The site on this TIGR00725 family protein poses a problem of mixed chemistry. Leucine, isoleucine, valine and methionine side chains are spread across strands, loops and helices, with lysines and an arginine among them. A binder has to cover nonpolar surface without burying charges or backbone groups that lack a partner.

Target sequence: MGLKNKRRIAIFGAGICDDEIYQLAYEVGRLLAPKAIVYTGGLGGVMEAASKGALEAGGLTVGILPGNRAQDANPYVLVPIITSMGEARNMILVKTAEVAIAISGSYGTLSEIALALKAWKPVIGLKTWPNIEGVTYVDTPEEAVAQAFEALKVTKEQI

Starting minibinder, 65 residues: HHRFPVSGAADPEEIEEVLDYAERTLERVLKRAESAPDPDSPENKRIASRARSALRFVREFRRAQ

The predicted pose of the binder on its target:
Amino acid sequence: MGLKNKRRIAIFGAGICDDEIYQLAYEVGRLLAPKAIVYTGGLGGVMEAASKGALEAGGLTVGILPGNRAQDANPYVLVPIITSMGEARNMILVKTAEVAIAISGSYGTLSEIALALKAWKPVIGLKTWPNIEGVTYVDTPEEAVAQAFEALKVTKEQI
Amino acid sequence: HHRFPVSGAADPEEIEEVLDYAERTLERVLKRAESAPDPDSPENKRIASRARSALRFVREFRRAQ
């Protein structure tokens, strides 16, 4: 019913981040929540910030967790999915997402971007690894959300 | 115990659909590992084992809702 019309959008980003990046991720999550389910790896930093923004806006948040304990999720994950797959759970996150927004991050985020692109998933980049072919780069949370929904329109029309 | 925010914020039907999608995704992962050219390799056995564990969690989480 309602969920069948909401899109699945993943946020990639590091488990530790500074306040500036935290606020960008929070805003992305907040802006997505009216129309999308927010998926992350369920841990801290960018993942926590995006989950917080989405939850505080009344949205549904999902965490695809690397370990075997639901309590490892940040407090803003409504639905924890326990995989016990460690870093390999990133492929579950990628397969689940229809579009991804990568925010800042380091090599873990780069790996997620690569996995998403290999899986033919649109990737929006905000303050992240520059100049990756296939990534649509933006400068603000508002642009990131707008581009994510634009990517969903194109993908749906292609199929 | 503190219930996950699920009971206070989200539509139960939406949660159920999230769990259905997670289950279908994990079943696909499991089937791929079991149907691989070498399903008994250490990698494919590990993938299958972890997918089965994740499926059990999804089912347990659903029952607790």

All structures and outcomes here were computed, so the verdicts reflect predicted interfaces rather than measured affinities. The starting design had no reliable binding pose. Residues belong to the binder unless marked as the target's.

## Mutant 1: position 25

Thr25→Val gave a predicted gain and became the current lead. The binder now had a defined pose, with Val25 in helix 1 resting against target Ile92 and Lys95. Valine replaces threonine's hydroxyl with a methyl, which probably suited the isoleucine and the hydrocarbon stem of the lysine.

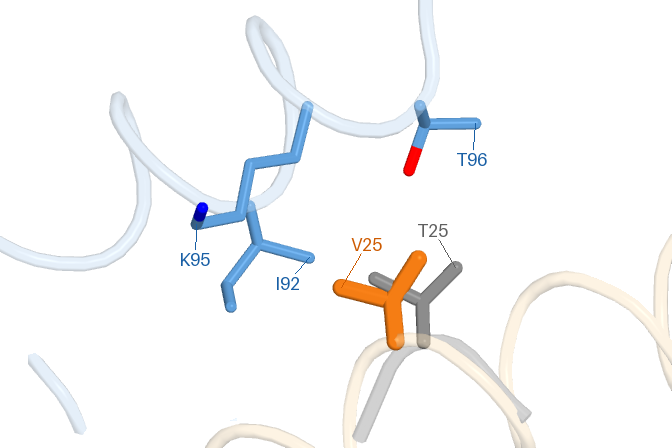
Thr25→Val, with the old side chain gray, the new one orange, and target Ile92, Lys95 and Thr96 blue. Each close-up shows one of several predicted models, with close polar atoms joined by dashes; a bond that most other predictions lack is treated as absent in the text.

## Mutant 2: positions 14 and 29

Glu14→Trp + Val29→Ile was predicted to weaken binding greatly. In helix 1, Glu14 had formed a salt bridge with target Lys6, while Val29 had grazed target Ile92. No credible pose remained, perhaps because a bulky indole replaced the charge pair, though either substitution could have contributed.

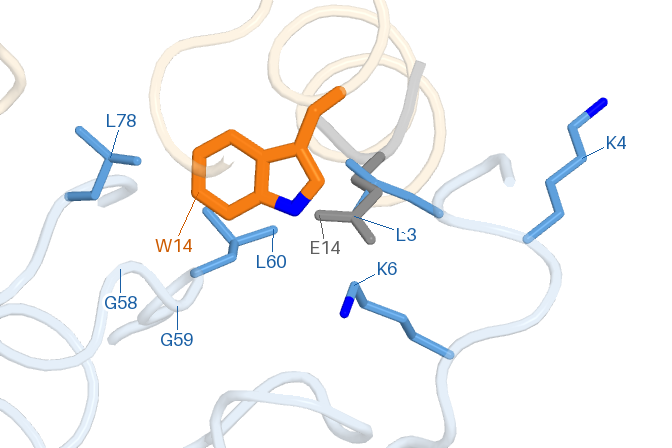
Glu14→Trp beside target Leu3, Lys6 and Leu60.

## Mutant 3: positions 7, 54 and 57

Ser7→Glu + Ala54→Gly + Phe57→Asn was a poorer predicted binder, with no dependable pose. Phe57 had covered target Ile82, Ala54 had brushed target Ile82 and Thr83, and loop residue Ser7 had just reached target Leu55. Asparagine offers less nonpolar surface, and glycine may have loosened helix 2.

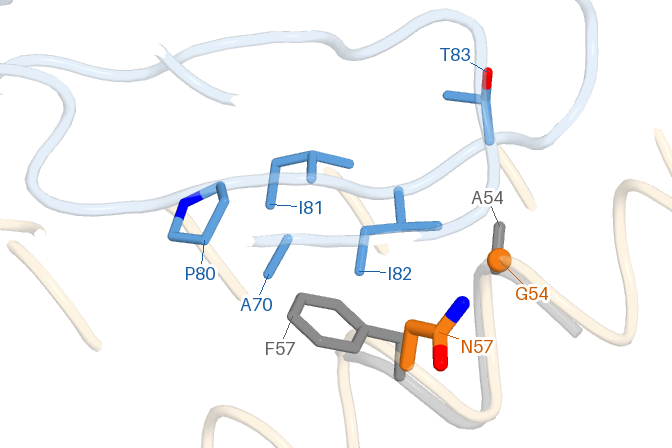
Phe57→Asn and Ala54→Gly near target Ile81, Ile82 and Thr83.

## Mutant 4: positions 17 and 19

Glu17→Gln + Leu19→Trp left predicted binding about the same and was not kept. In a shifted pose, Gln17 met target Leu3, and Trp19 lay across target Val79, Pro80 and Ile81, where leucine had made little contact. However, Arg50 lost its hydrogen bond to the target Ser84 backbone and Phe61 left target Val79, possibly cancelling any benefit.

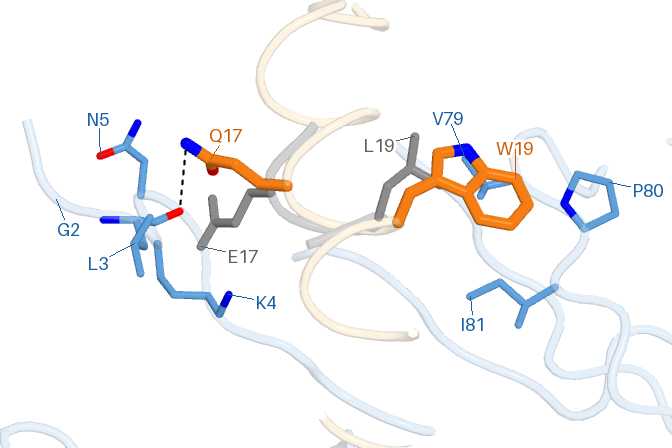
Leu19→Trp and Glu17→Gln with target Leu3, Val79, Pro80 and Ile81.

## Mutant 5: positions 13, 18 and 25

Glu13→Arg + Val18→Pro + Val25→Ile produced a predicted loss and an uncertain pose. Glu13 had no consistent partner, but Val18 had sat against target Ile37, Leu60 and Val62. Proline disrupts helical hydrogen bonding, making it the likeliest culprit, although Ile25 might also have crowded target Ile92.

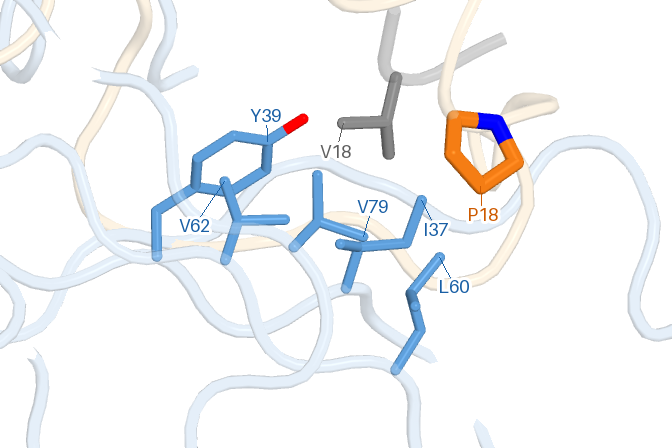
Val18→Pro, overlaid on the earlier pose, near target Ile37, Leu60 and Val62.

## Mutant 6: positions 14, 54 and 61

Glu14→Asp + Ala54→Ser + Phe61→Met made no appreciable difference to predicted binding, so the current lead stayed. The shorter Asp14 touched target Leu3 instead of pairing with target Lys6, and Met61 only skimmed target Val79 and Pro80, which phenylalanine had covered. A new hydrogen bond from Ser54 to the target Ile82 backbone may have compensated.

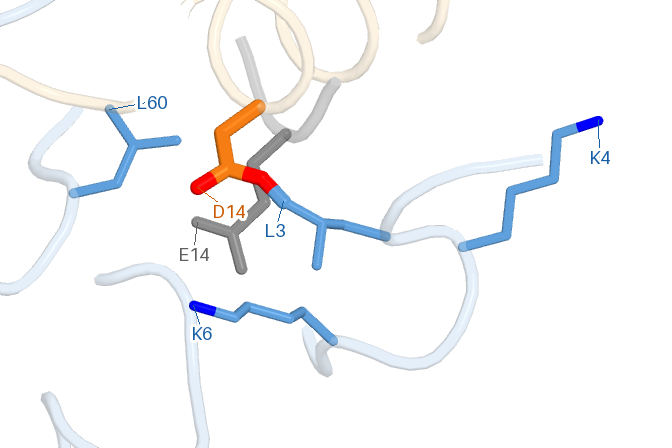
Glu14→Asp alongside target Leu3, Lys4 and Lys6.

## Mutant 7: positions 3, 18 and 57

Arg3→Tyr + Val18→Tyr + Phe57→Tyr was predicted to bind far more weakly and could not be placed reliably. Arg3 had made no lasting contact, and position 57, at target Ile82, gained only a hydroxyl. A ring too large for Val18's niche beside target Leu60 and Val62 seemed the simplest explanation.

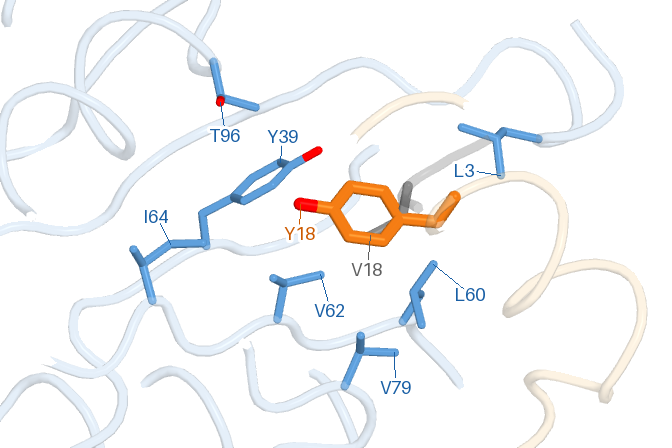
Val18→Tyr among target Tyr39, Leu60, Val62 and Val79.

## Mutant 8: positions 3 and 4

Arg3→Ala + Phe4→Gly was neutral in the prediction and was not carried forward. Of these loop residues, only Phe4 had reached the target, lightly at its Leu55, and neither replacement made steady contact. Both side chains apparently contributed little at this stage.

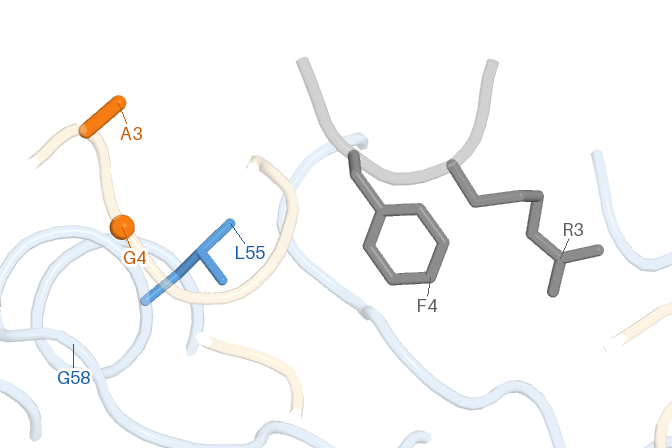
Phe4→Gly and Arg3→Ala near target Leu55 and Gly58, with the old binder overlaid on the new pose.

## Mutant 9: positions 17 and 26

Glu17→Asp + Leu26→Phe was predicted to strengthen binding and became the current lead. Leu26 had only grazed target Met85, whereas Phe26 reached from helix 1 onto target Ile81 and Thr83. Asp17 remained peripheral. The added packing, including Phe57 on target Ala70, may have outweighed losing Tyr21's hydrogen bond to target Arg8 and Val25's contact with target Lys95.

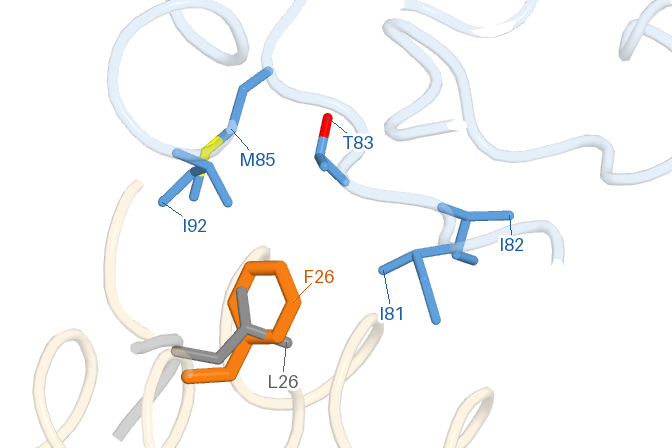
Leu26→Phe with target Ile81, Thr83 and Met85.

## Mutant 10: positions 14, 50 and 54

Glu14→Lys + Arg50→Leu + Ala54→Tyr brought a large predicted loss, leaving no trustworthy pose. Each substitution had a plausible cost. Lys14 put a positive charge where glutamate had paired with target Lys6, Leu50 could not reproduce arginine's hydrogen bond to target Ser84, and Tyr54 added bulk near target Ile82.

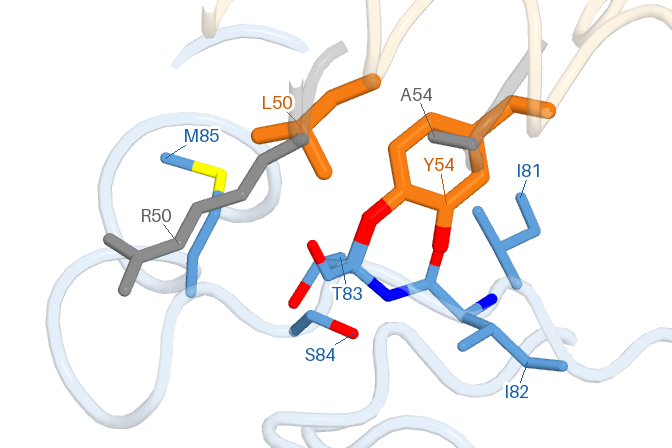
Arg50→Leu and Ala54→Tyr along target Ile81 to Met85.

## Mutant 11: positions 6, 58 and 61

Val6→Leu + Val58→Ser + Phe61→Asp was a much poorer predicted binder. None of the new residues held a target contact, the pose moved, and Arg50 released target Ser84. Phe61 had covered target Val79 and Pro80, with Val58 near target Ile81, so polar replacements probably deprived helix 2 of a hydrophobic anchor.

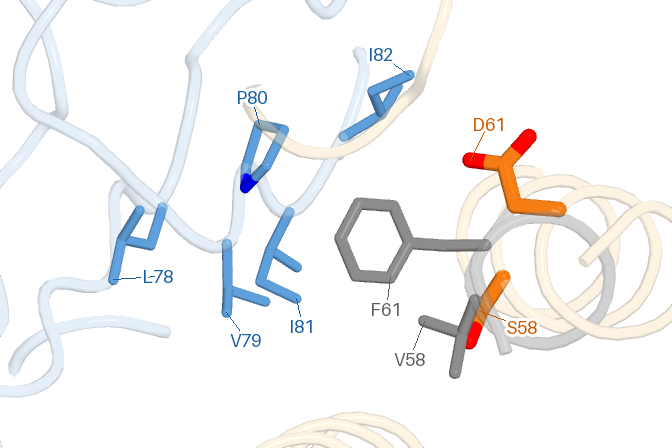
Phe61→Asp and Val58→Ser near target Val79, Pro80 and Ile81.

## Mutant 12: positions 26, 50 and 57

Phe26→Leu + Arg50→Ala + Phe57→His was predicted to bind more tightly, and all three were kept. The restored Leu26 now met target Ile92, Ala50 traded arginine's hydrogen bond for contact with target Met85, and His57 retained target Ile82. Tyr21 and Val25 regained target Arg8 and Lys95, respectively, and Val58 settled against target Ile81. Smaller side chains may have seated both helices better, even though Phe26 had been part of an earlier gain.

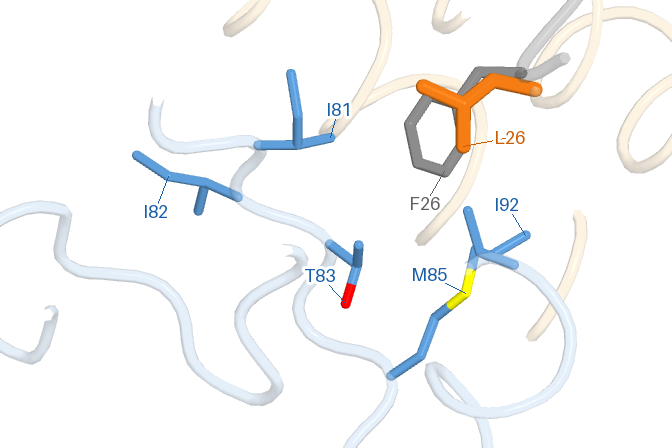
Phe26→Leu beside target Ile81, Thr83 and Ile92.

## Mutant 13: positions 14 and 15

With Glu14→Val + Ile15→Val, predicted binding weakened sharply and the pose became unreliable. Valine could not replace Glu14's salt bridge to target Lys6, and Val15 offered one carbon fewer to target Val79. Adjacent valines, which favor helices poorly, may also have destabilized helix 1.

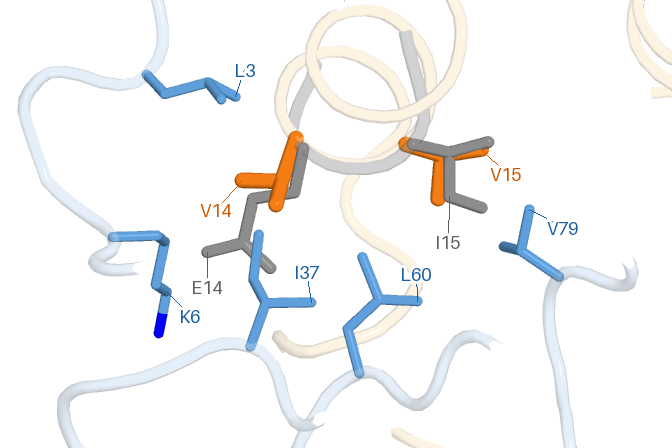
Glu14→Val and Ile15→Val with target Lys6, Leu60 and Val79.

## Mutant 14: positions 18 and 28

A large predicted loss followed Val18→Met + Arg28→Thr, and no convincing pose emerged. Val18 had fitted against target Ile37 and Val62, while Arg28 had hydrogen-bonded to the backbone of target Ile159. Methionine may have been too long, threonine too short, or both.

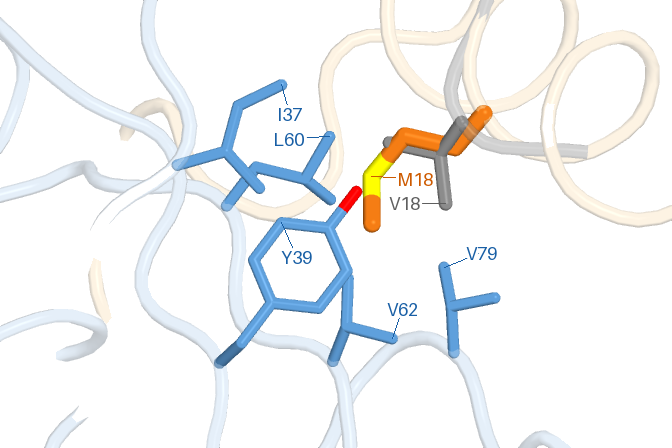
Val18→Met, overlaid on the earlier pose, beside target Ile37, Tyr39 and Val62.

## Mutant 15: positions 14 and 51

Glu14→Leu + Ala51→Ser was a better predicted binder and took over as the current lead. Leu14 gave up the salt bridge but stayed against target Lys6 and added target Ile37 and Leu60. Ser51, like alanine, only brushed target Met85. Elsewhere, Val29 engaged target Ile92 and Lys95. Leucine probably repaid the lost charge pair by reaching nonpolar surface beyond valine's range, without tryptophan's bulk.

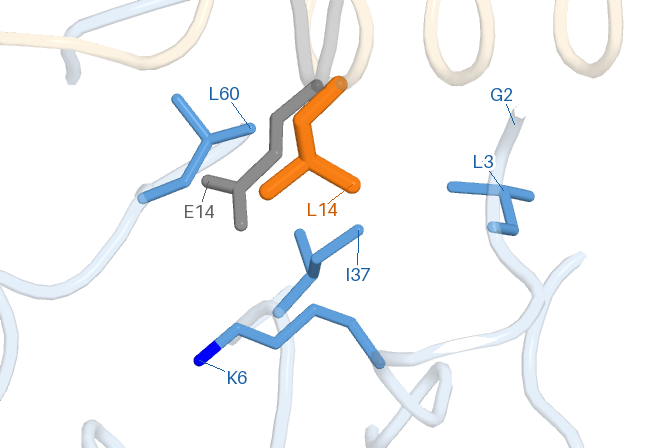
Glu14→Leu among target Lys6, Ile37 and Leu60.

## Mutant 16: positions 7, 10 and 32

Ser7→Leu + Ala10→Phe + Arg32→Glu yielded a predicted gain and was carried forward. In the loop, where Ala10 had lacked a partner, Phe10 spread over target Met1, Gly58, Gly59, Leu60 and Leu78, while Leu7 made only glancing contacts. In helix 1, Glu32 turned a like-charge encounter with target Lys95 into a salt bridge. Both the burial and the charge reversal plausibly helped, but their shares could not be separated.

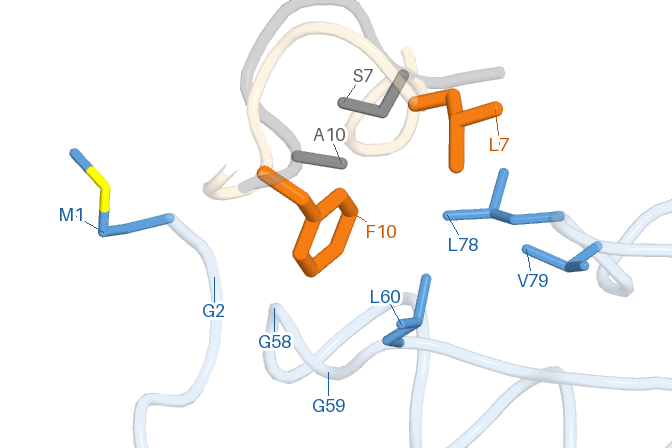
Ala10→Phe and Ser7→Leu by target Met1, Gly58, Gly59, Leu60 and Leu78.

## Mutant 17: positions 10 and 14

Phe10→Leu + Leu14→Asn was predicted to bind much more weakly, with no well-defined pose. Both original residues had leaned on target Leu60. Leucine lacks the flat face that had covered target Gly58 and Gly59, and asparagine's amide probably suited target Ile37 and Leu60 poorly, without offering glutamate's charge pair in return.

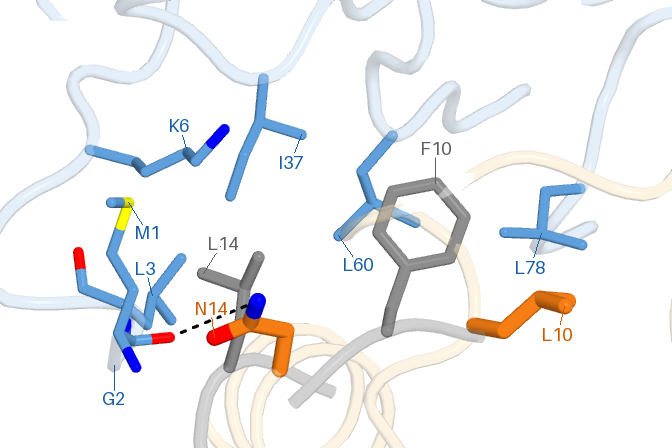
Leu14→Asn and Phe10→Leu near target Ile37, Leu60 and Leu78.

## Mutant 18: positions 4 and 54

Phe4→Ala + Ala54→Leu caused a large predicted loss and left the placement uncertain. By now Phe4 lay against target Leu55, Glu56 and Tyr76, so its removal may have cost more than in mutant 8. Ala54 had sat against target Thr83, where leucine might not have fitted.

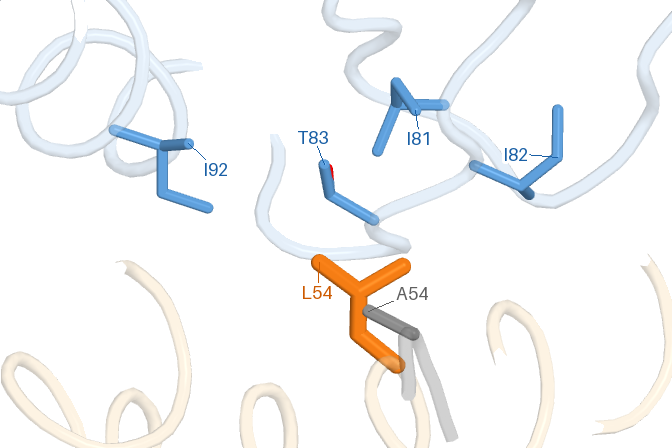
Ala54→Leu beside target Ile81, Ile82, Thr83 and Ile92.

## Mutant 19: positions 14 and 47

Leu14→Tyr + Ile47→Val was a far poorer predicted binder. Tyr14 kept leucine's partners and added target Lys4, while Val47 in helix 2 stayed at the fringe of target Met85 and Met91. Phe10 slipped off target Gly58 and Ala50 off target Ser84, but these modest changes did not explain so large a drop.

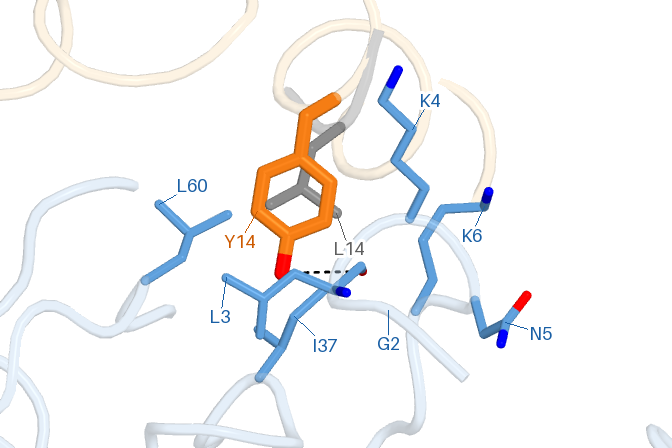
Leu14→Tyr with target Leu3, Lys4, Lys6, Ile37 and Leu60.

## The final design and what the predictions favored

Mutant 16 was the best overall, predicted to bind far more tightly than the start and with a confidently modelled interface. It carried Ser7→Leu + Ala10→Phe + Glu14→Leu + Glu17→Asp + Thr25→Val + Arg32→Glu + Arg50→Ala + Ala51→Ser + Phe57→His.

Final sequence: HHRFPVLGAFDPELIEDVLDYAERVLERVLKEAESAPDPDSPENKRIASASRSALRHVREFRRAQ

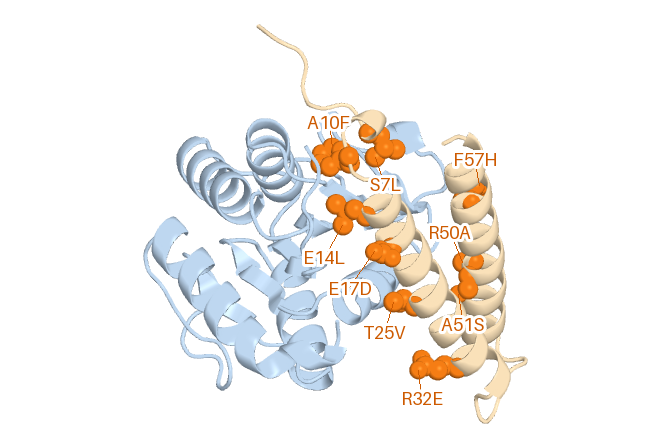
The final complex, with the target pale blue, the binder pale orange and side chains that differ from the start as orange spheres.

Only Thr25→Val was tested alone, so the other preferences remain inferences. Along helix 1, the predictions favored moderately sized aliphatic side chains: Leu14 against target Ile37 and Leu60, a compact Val18, and Val25, Leu26 and Val29 around target Ile92. Polar groups fitted where they had a partner, as Tyr21 did in target Arg8 and Glu32 in target Lys95.

They also favored aromatic rings on the target's nonpolar patches, with Phe4 at target Leu55, Phe10 over target Gly58 to Leu60, and Phe61 on target Val79 and Pro80. Helix 2 fared best with small residues at 50 and 54, facing target Thr83 to Met85, while His57 and Val58 covered target Ile82 and Ile81.

The substitutions to avoid, judging by the predicted losses, were proline or larger residues at 18, glycine or bulk at 54, and serine at 58 together with aspartate at 61. At 14, aromatics, valine, asparagine and lysine all accompanied large predicted losses, suggesting that shape mattered there as much as hydrophobicity.